The target was a bacterial toxin, or possibly one domain of it. Its site combined β-strands with neighbouring helices, where hydrophobic side chains lay among charged and polar ones.

Target sequence: MNSRKLKSFLLTKDADSDLDEIFDYTEGEYGFNQAVKYLSDLDNLFEQLVQNPNLGRERNEIKKGIYSIIENEHIVFYEIHENHILIARVLHGRRDIPKFIK

Starting nanobody (VHH): EVQLVESGGGLVQPGGSLRLSCAASGFTLIIHAMSWVRQAPGKGLEWVAVIIGIKGTIDYVDSVKGRFTISRDNAKKSLYLQMNSLRAEDTAVYYCAKILGGYREIDSRGQGTLVTVSS

Modelled complex:
């Protein structure tokens, strides 16, 4: 079914939900325009990872093949695949990271 | 709960135009990958158009490029497909879909709206 070429980064279901949570929280605390800006900054980071996947830190102690990079108050966890970057999670930096990464 | 409700389908002559709408609720429309997919009689699902993420990156299947335009409006919580220069092969049930990024998998879709292009 899926023969279309999409963007060179993709989100897991968990990361997709993480972004909803971040947007809703930011909108509630700081307003719509700030939520759009914050999510736009995250999207720009994802594009940077597509162009240079090794910008982040390898985190094999958490999960084999996972990388992380910090954006403001959040840590982005991602995997490097042959044709895309997979965004695995976007978690607040004060969370218990091993508990939330499977 | 994610809910997607399509409308705007109908019978139209070749060369005509239709505008499909999709009312979305239960998620923030503009931060996700959204798609129009269609199913022609006796065929499988075909991706027609996608609009991805806050930046709104757009792509189309080659057969509709230059004829169809995907768009969205966050204030109205709606996704749209403007279809121009319609052809008989565009006859299908059209679905609005929220796309799960990891496997390019449809996470949710509506019940569809029928577009019939016939003389």
């Amino acid at each position: 079914m899926n023969s279309r070429k999409l963007k060179s980064f993709l989100l897991t279901k968990d990361a997709d939900s993480d972004l909803d949570e971040i947007f809703d929280y930011t909108e509630g605390e700081y307003g719509f325009n700030q939520a759009v800006k914050y999510l736009s900054d995250l999207d720009n980071l994802f594009e940077q990872l597509v162009q240079n996947p090794n910008l982040g830190r390898e985190r094999n102690e958490i999960k084999k093949g996972i990388y992380s990079i910090i954006e403001n108050e959040h840590i982005v966890f991602y995997e490097i695949h042959e044709n895309h970057i997979l965004i695995a999670r976007v978690l607040h930096g004060r969370r218990d990271i091993p508990k939330f990464i499977k | 709960e994610v809910q997607l409700v399509e409308s705007g389908g109908g019978l139209v002559q070749p060369g005509g135009s239709l505008r499909l709408s999709c009312a979305a609720s239960g998620f923030t429309l503009i931060i996700h990958a959204m798609s129009w997919v269609r199913q022609a009689p006796g065929k499988g699902l075909e991706w027609v158009a996608v609009i991805i993420g806050i930046k709104g990156t757009i792509d189309y299947v080659d057969s509709v490029k230059g004829r169809f335009t995907i768009s969205r409006d966050n204030a109205k919580k709606s996704l749209y497909l403007q279809m121009n220069s319609l052809r008989a092969e565009d006859t299908a049930v059209y679905y609005c879909a929220k796309i799960l990024g990891g496997y390019r998998e449809i996470d949710s879709r509506g019940q569809g709206t029928l577009v019939t292009v016939s003389s």

Every structure and outcome here was computed, and none rests on a binding measurement. Residues are numbered sequentially along each chain, not by an antibody scheme. The starting nanobody could not be placed reliably on the toxin.

With H32K in CDR1, the design ranked far better than the start. The lysine lay against target L11 and D16 and formed salt bridges with D16 and D20. These aspartates sat a helical turn apart, and a long, positively charged side chain reaching both probably anchored the loop. This variant became the current lead.

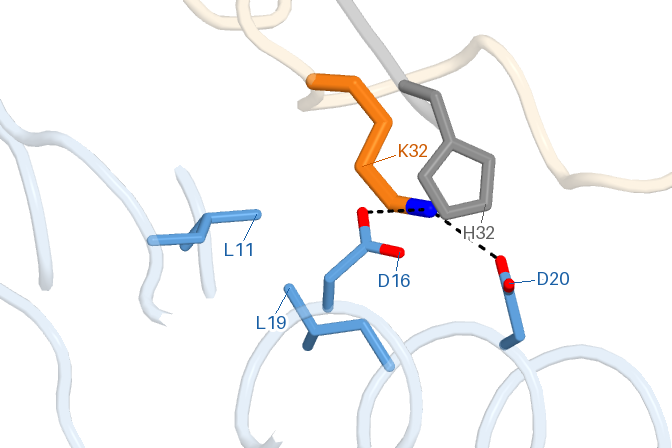
H32K beside target L11, D16, L19 and D20, with the old side chain in gray, the new one in orange and target residues in blue. Each close-up shows one of several predicted models, with close polar atoms joined by dashes; only those that persist from model to model count as bonds in the text.

G101Q, in CDR3, was inferior by the score. The glycine had made a main-chain hydrogen bond with the backbone of target L11, whereas the glutamine rested against target L10. The nanobody shifted, and its I31 left target F9, L42 and D43 for L39. Losing the backbone pairing may have let it slip.

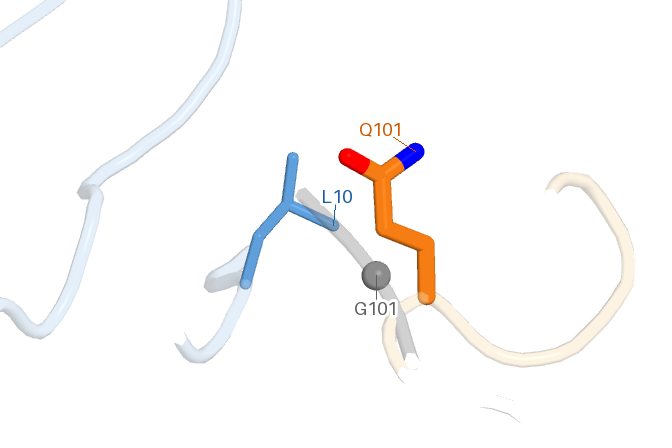
G101Q near target L10, with the old binder laid onto the new pose.

The I52Y/G102W variant was expected to be a far weaker binder. In CDR2, isoleucine had sat against target S8 and F9, but tyrosine only grazed K7 and S8. In CDR3, tryptophan reached target H84, where glycine had just brushed L86. The pose moved, again separating binder I31 from target F9, L42 and D43. Either large ring could have been responsible.

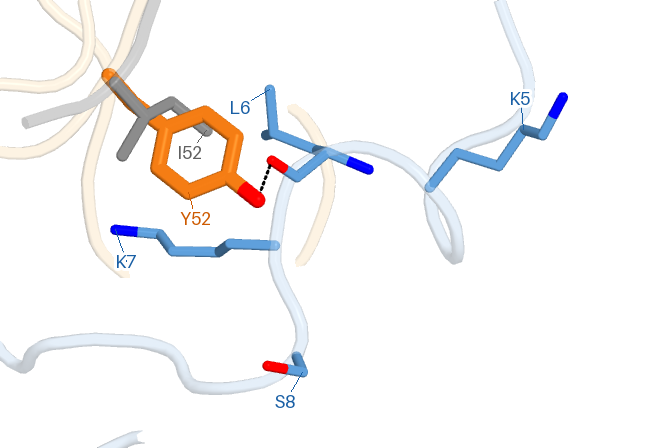
I52Y with target K5, L6, K7 and S8, the old binder laid onto the new pose.

R104E left the ranking essentially unchanged and was not kept. The CDR3 arginine had only skimmed target N83, and the glutamate found no lasting partner. Tolerance of a charge reversal suggested that this side chain contributed little to the interface.

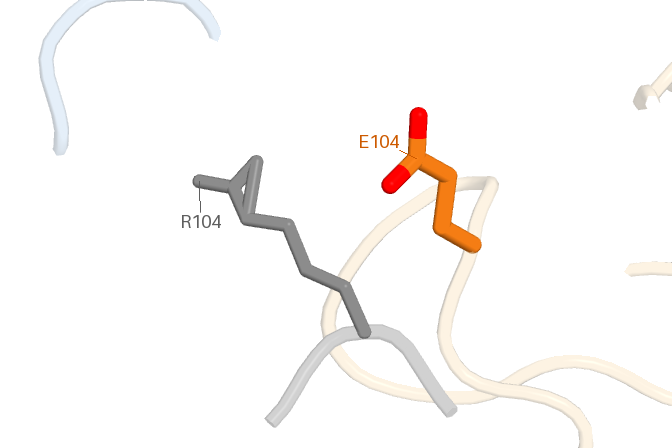
R104E, with the old binder laid onto the new pose and no target residue near enough to draw.

With I52L/L100E, the modelled interaction got much weaker. No reliable placement remained, so only the old contacts offered clues: binder I52 had met target S8 and F9, and L100 in CDR3 had lain across target L11, K13 and D16. A glutamate near D16 might have been repelled, but its effect could not be separated from the altered branching at position 52.

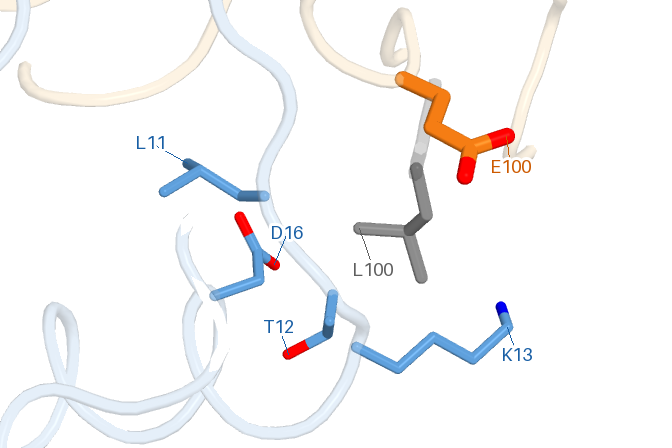
L100E with target L11, T12, K13 and D16.

K98W/G101Y, both in CDR3, ranked far worse than the current lead. Binder K98 had formed a salt bridge with target D16, and G101 had paired with the backbone of target L11. The variant had no dependable binding geometry. Lost charge, crowding by the aromatic rings, or both could have accounted for that.

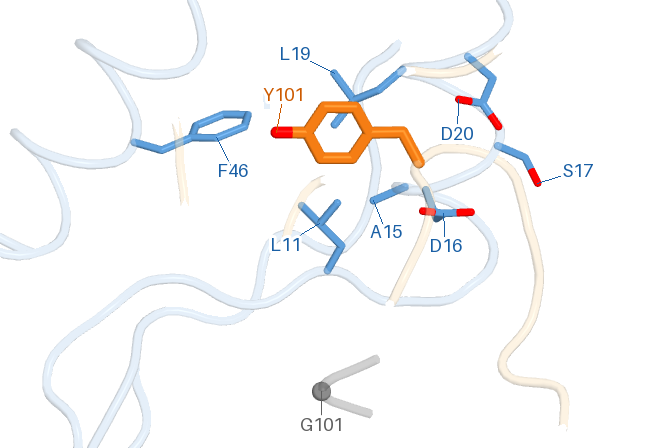
G101Y laid onto the earlier design's pose, among target residues including L11, D16, L19, D20 and F46.

The CDR2 variant I54S was predicted to bind more weakly. Isoleucine had rested on the helix at target S40 and D43. Serine kept the backbone hydrogen bond to D43 and added one from its hydroxyl, but gave up the packing. The polar contact apparently did not repay the lost surface, and binder I30 also lost touch with target F23.

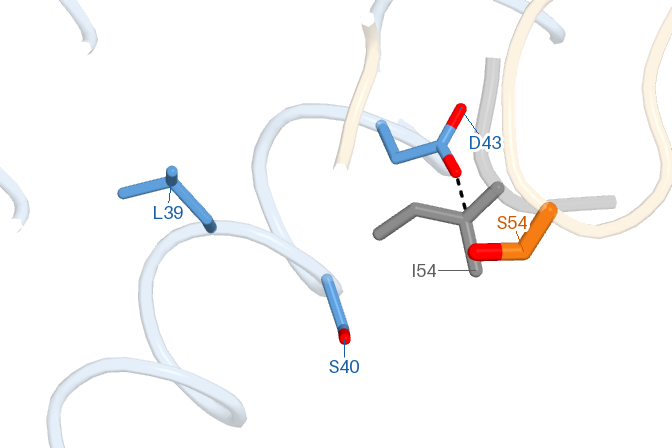
I54S beside target L39, S40 and D43.

T28V, in CDR1, was superior by the score and joined H32K in the current lead. Valine kept threonine's backbone hydrogen bond to target D20 and its packing against D20 and F23, so the contacts alone did not explain the gain. Exchanging a hydroxyl for a methyl, with little change of shape, may have suited the phenyl ring.

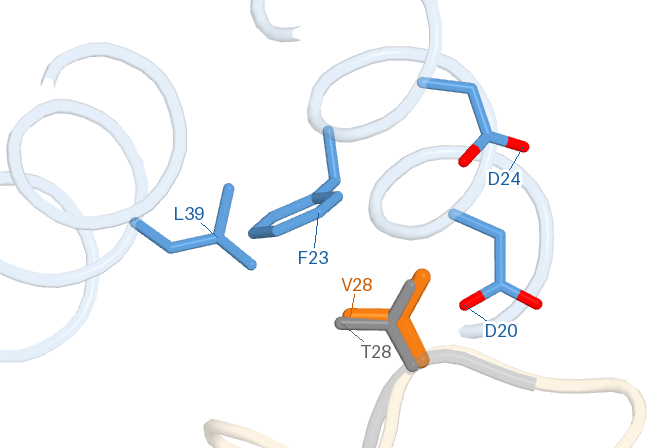
T28V with target D20, F23, D24 and L39.

After G53F in CDR2, the modelled interaction got weaker. Glycine had made only glancing contact with target F9 and D43. The phenylalanine settled against D43, but the nanobody moved, taking its I31 away from target F9, L42 and D43 and bringing its D107 near the like charge of target D16. The ring seemed to fit only at the expense of other contacts.

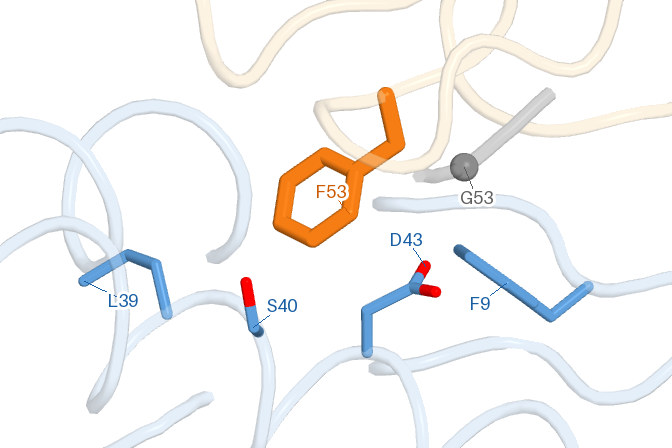
G53F with target F9, L39, S40 and D43.

K32L/T57E was far inferior by the score. Leucine could not reproduce the lysine's salt bridges to target D16 and D20, and the complex was no longer modelled with confidence. T57 in CDR2 had lain at the fringe, near target K7, S8 and E47. The lost lysine was the likelier cause, although a new acid near E47 could have contributed.

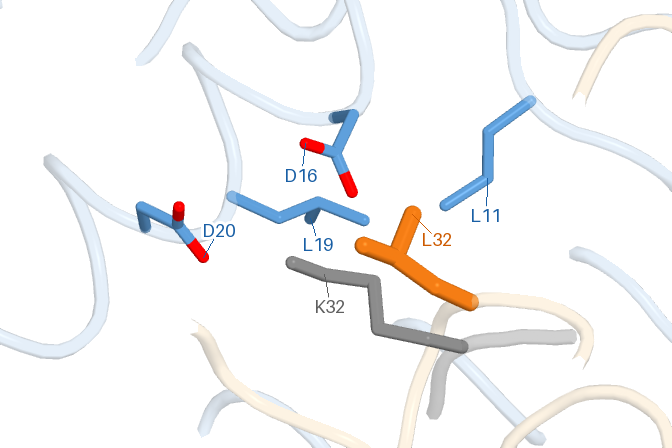
K32L laid onto the earlier design's pose, with target L11, D16, L19 and D20.

The K32H/I52R variant was predicted to bind far more weakly. Histidine still touched target D16 and D20, but hydrogen bonds replaced the salt bridges. Arginine at 52 made no stable contact, where isoleucine had met target F9. The pose changed too, carrying binder I31 over to target D20 and F23.

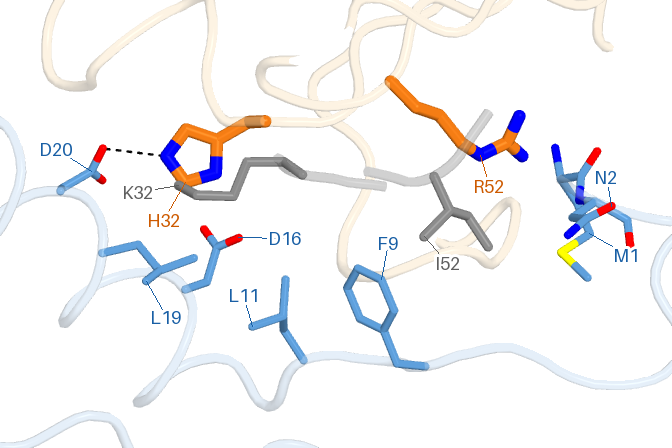
K32H/I52R with target residues including F9, L11, D16 and D20.

K32H alone also ranked far worse, so it was sufficient for a large loss without I52R. Histidine again hydrogen-bonded to target D16 and D20 but lacked the contact with L11, and binder I31 was displaced from target F9, L42 and D43. Being shorter than lysine and mostly neutral, histidine probably could not hold the loop in the same register.

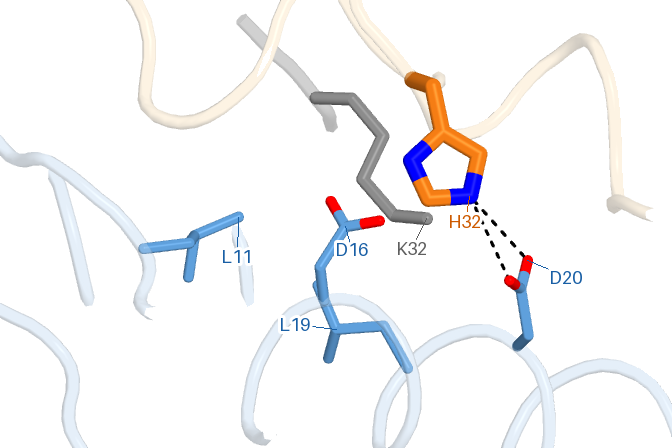
K32H with target L11, D16, L19 and D20.

The L100D variant was expected to be a weaker binder. Leucine's contacts with target L11, K13 and D16 disappeared, the aspartate found no steady replacement, and the nanobody shifted. A short carboxylate seemed a poor match for a spot bordered by a leucine and another aspartate.

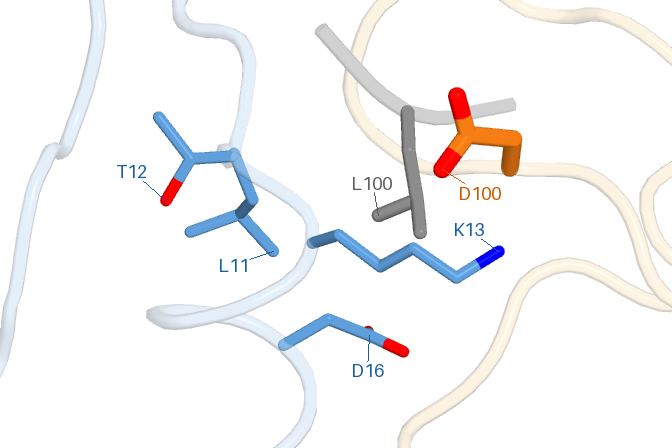
L100D beside target L11, T12, K13 and D16.

Y103F, in CDR3, ranked worse. Tyrosine had only brushed target L10, and phenylalanine made no persistent contact. The result suggested some value in the hydroxyl, but these sparse contacts did not show why.

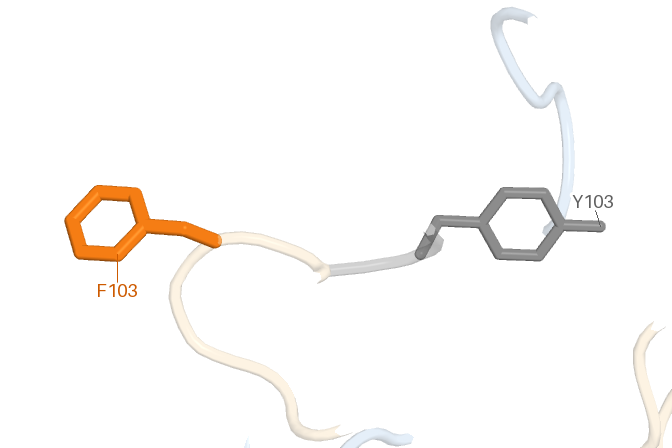
Y103F, with the old binder laid onto the new pose and no target residue within drawing range.

With I52W, the design was inferior by the score. Tryptophan lay against target L6 instead of F9, and the accompanying shift pulled binder I31 off target F9, L42 and D43. The indole was probably too large for the space that isoleucine had occupied beside the strand.

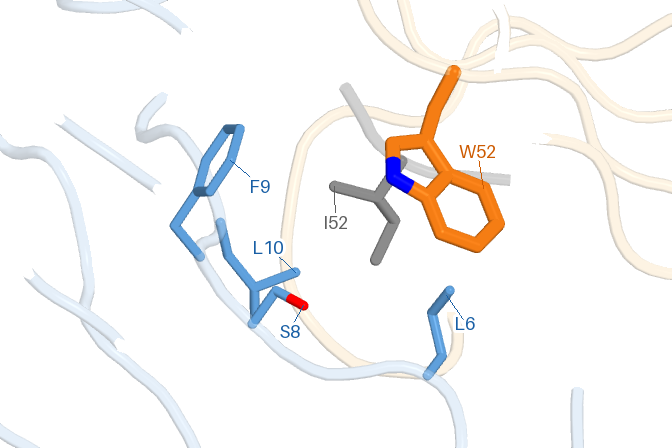
I52W with target L6, S8, F9 and L10.

L100Y made the modelled interaction far weaker. Tyrosine retained contact with target K13 but lost L11 and D16. Taken with the aspartate result, this suggested that the position needed leucine's aliphatic shape, which neither a small acid nor a large, flat ring supplied.

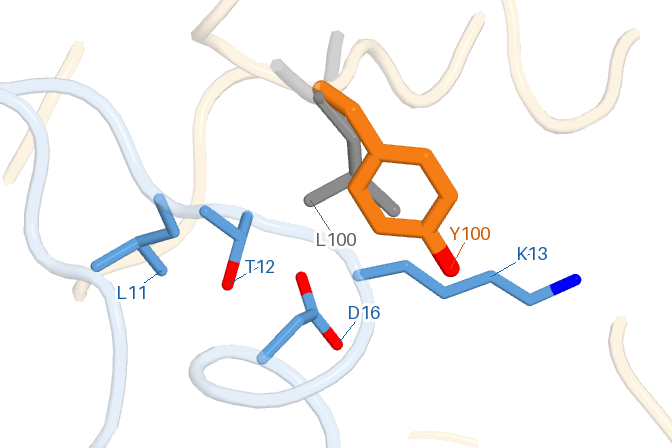
L100Y with target L11, T12, K13 and D16.

The V28L variant was predicted to bind more weakly. Leucine still met target F23 but lost both the packing and the backbone hydrogen bond to D20. Nearby, binder I30 parted from target F23, and binder I31 from target L42. Compact, β-branched side chains such as valine and threonine apparently let CDR1 sit closer to the helix.

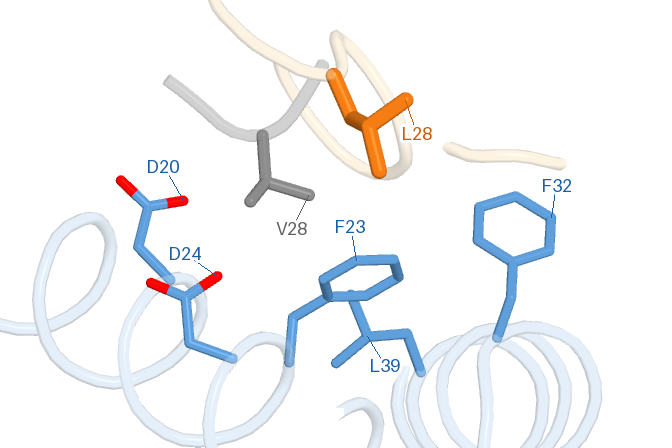
V28L with target D20, F23, D24, F32 and L39.

I30L/G101E was predicted to bind more tightly and became the current lead. In CDR1, leucine kept isoleucine's contacts with target F23 and V36 and added L39. In CDR3, glutamate preserved the backbone pairing with target L11, lay against T12 and hydrogen-bonded to the backbone of K13. Glutamine had lost that pairing, so a carboxylate may have been better suited to accepting a main-chain NH here. Neither substitution was tried alone, and the gain could have come from either or both.

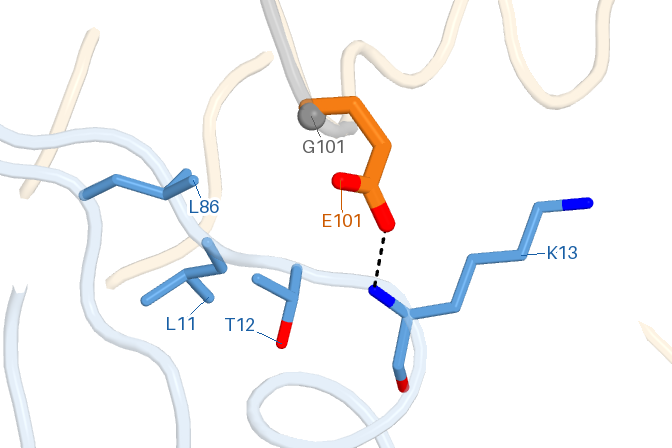
G101E with target L11, T12, K13 and L86.

The best design overall carried T28V/I30L/H32K/G101E. It ranked far better than the start, and its interface was predicted with confidence.

Final sequence: EVQLVESGGGLVQPGGSLRLSCAASGFVLLIKAMSWVRQAPGKGLEWVAVIIGIKGTIDYVDSVKGRFTISRDNAKKSLYLQMNSLRAEDTAVYYCAKILEGYREIDSRGQGTLVTVSS

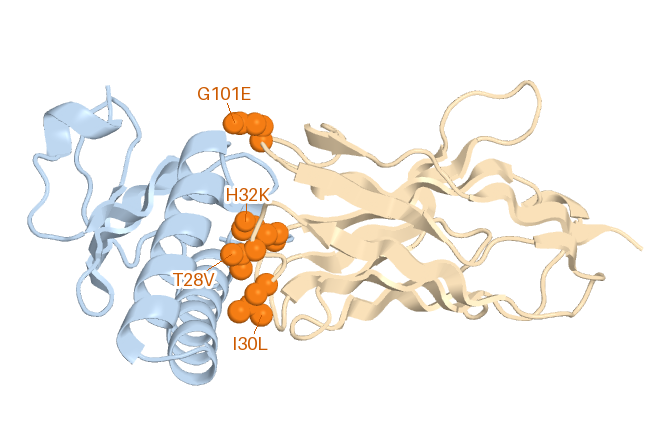
The whole final complex, with the target in pale blue, the binder in pale orange and side chains that differ from the start as orange spheres.

The predictions favored a binder that met the acidic helix face at target D16 and D20 with positive charge. Lysine at binder position 32 was the clearest requirement, and binder K98 also engaged D16. Around that anchor they favored aliphatic side chains of the right size: valine at 28 against target F23, isoleucine at 52 against F9, isoleucine at 54 over S40 and D43, and leucine at 100 across L11, K13 and D16. Binder I31, though never varied, nestled among target F9, L19, L42, D43 and F46, and its displacement recurred in many poorer variants.

Along the target's strands, the preferred arrangement kept the backbone of binder position 101 paired with target L11, and glutamate there was favored together with leucine at 30. Tyrosine was preferred to phenylalanine at 103; in the final model it hydrogen-bonded to target S8 and the backbone of N83, while binder D107 formed a salt bridge with target K13. Binder position 104 tolerated either charge. The predictions argued against removing the charge at 32, putting large aromatics at 52, 53 or 100, replacing the hydrophobic side chains at 54 or 100 with small polar ones, and lengthening the side chain at 28.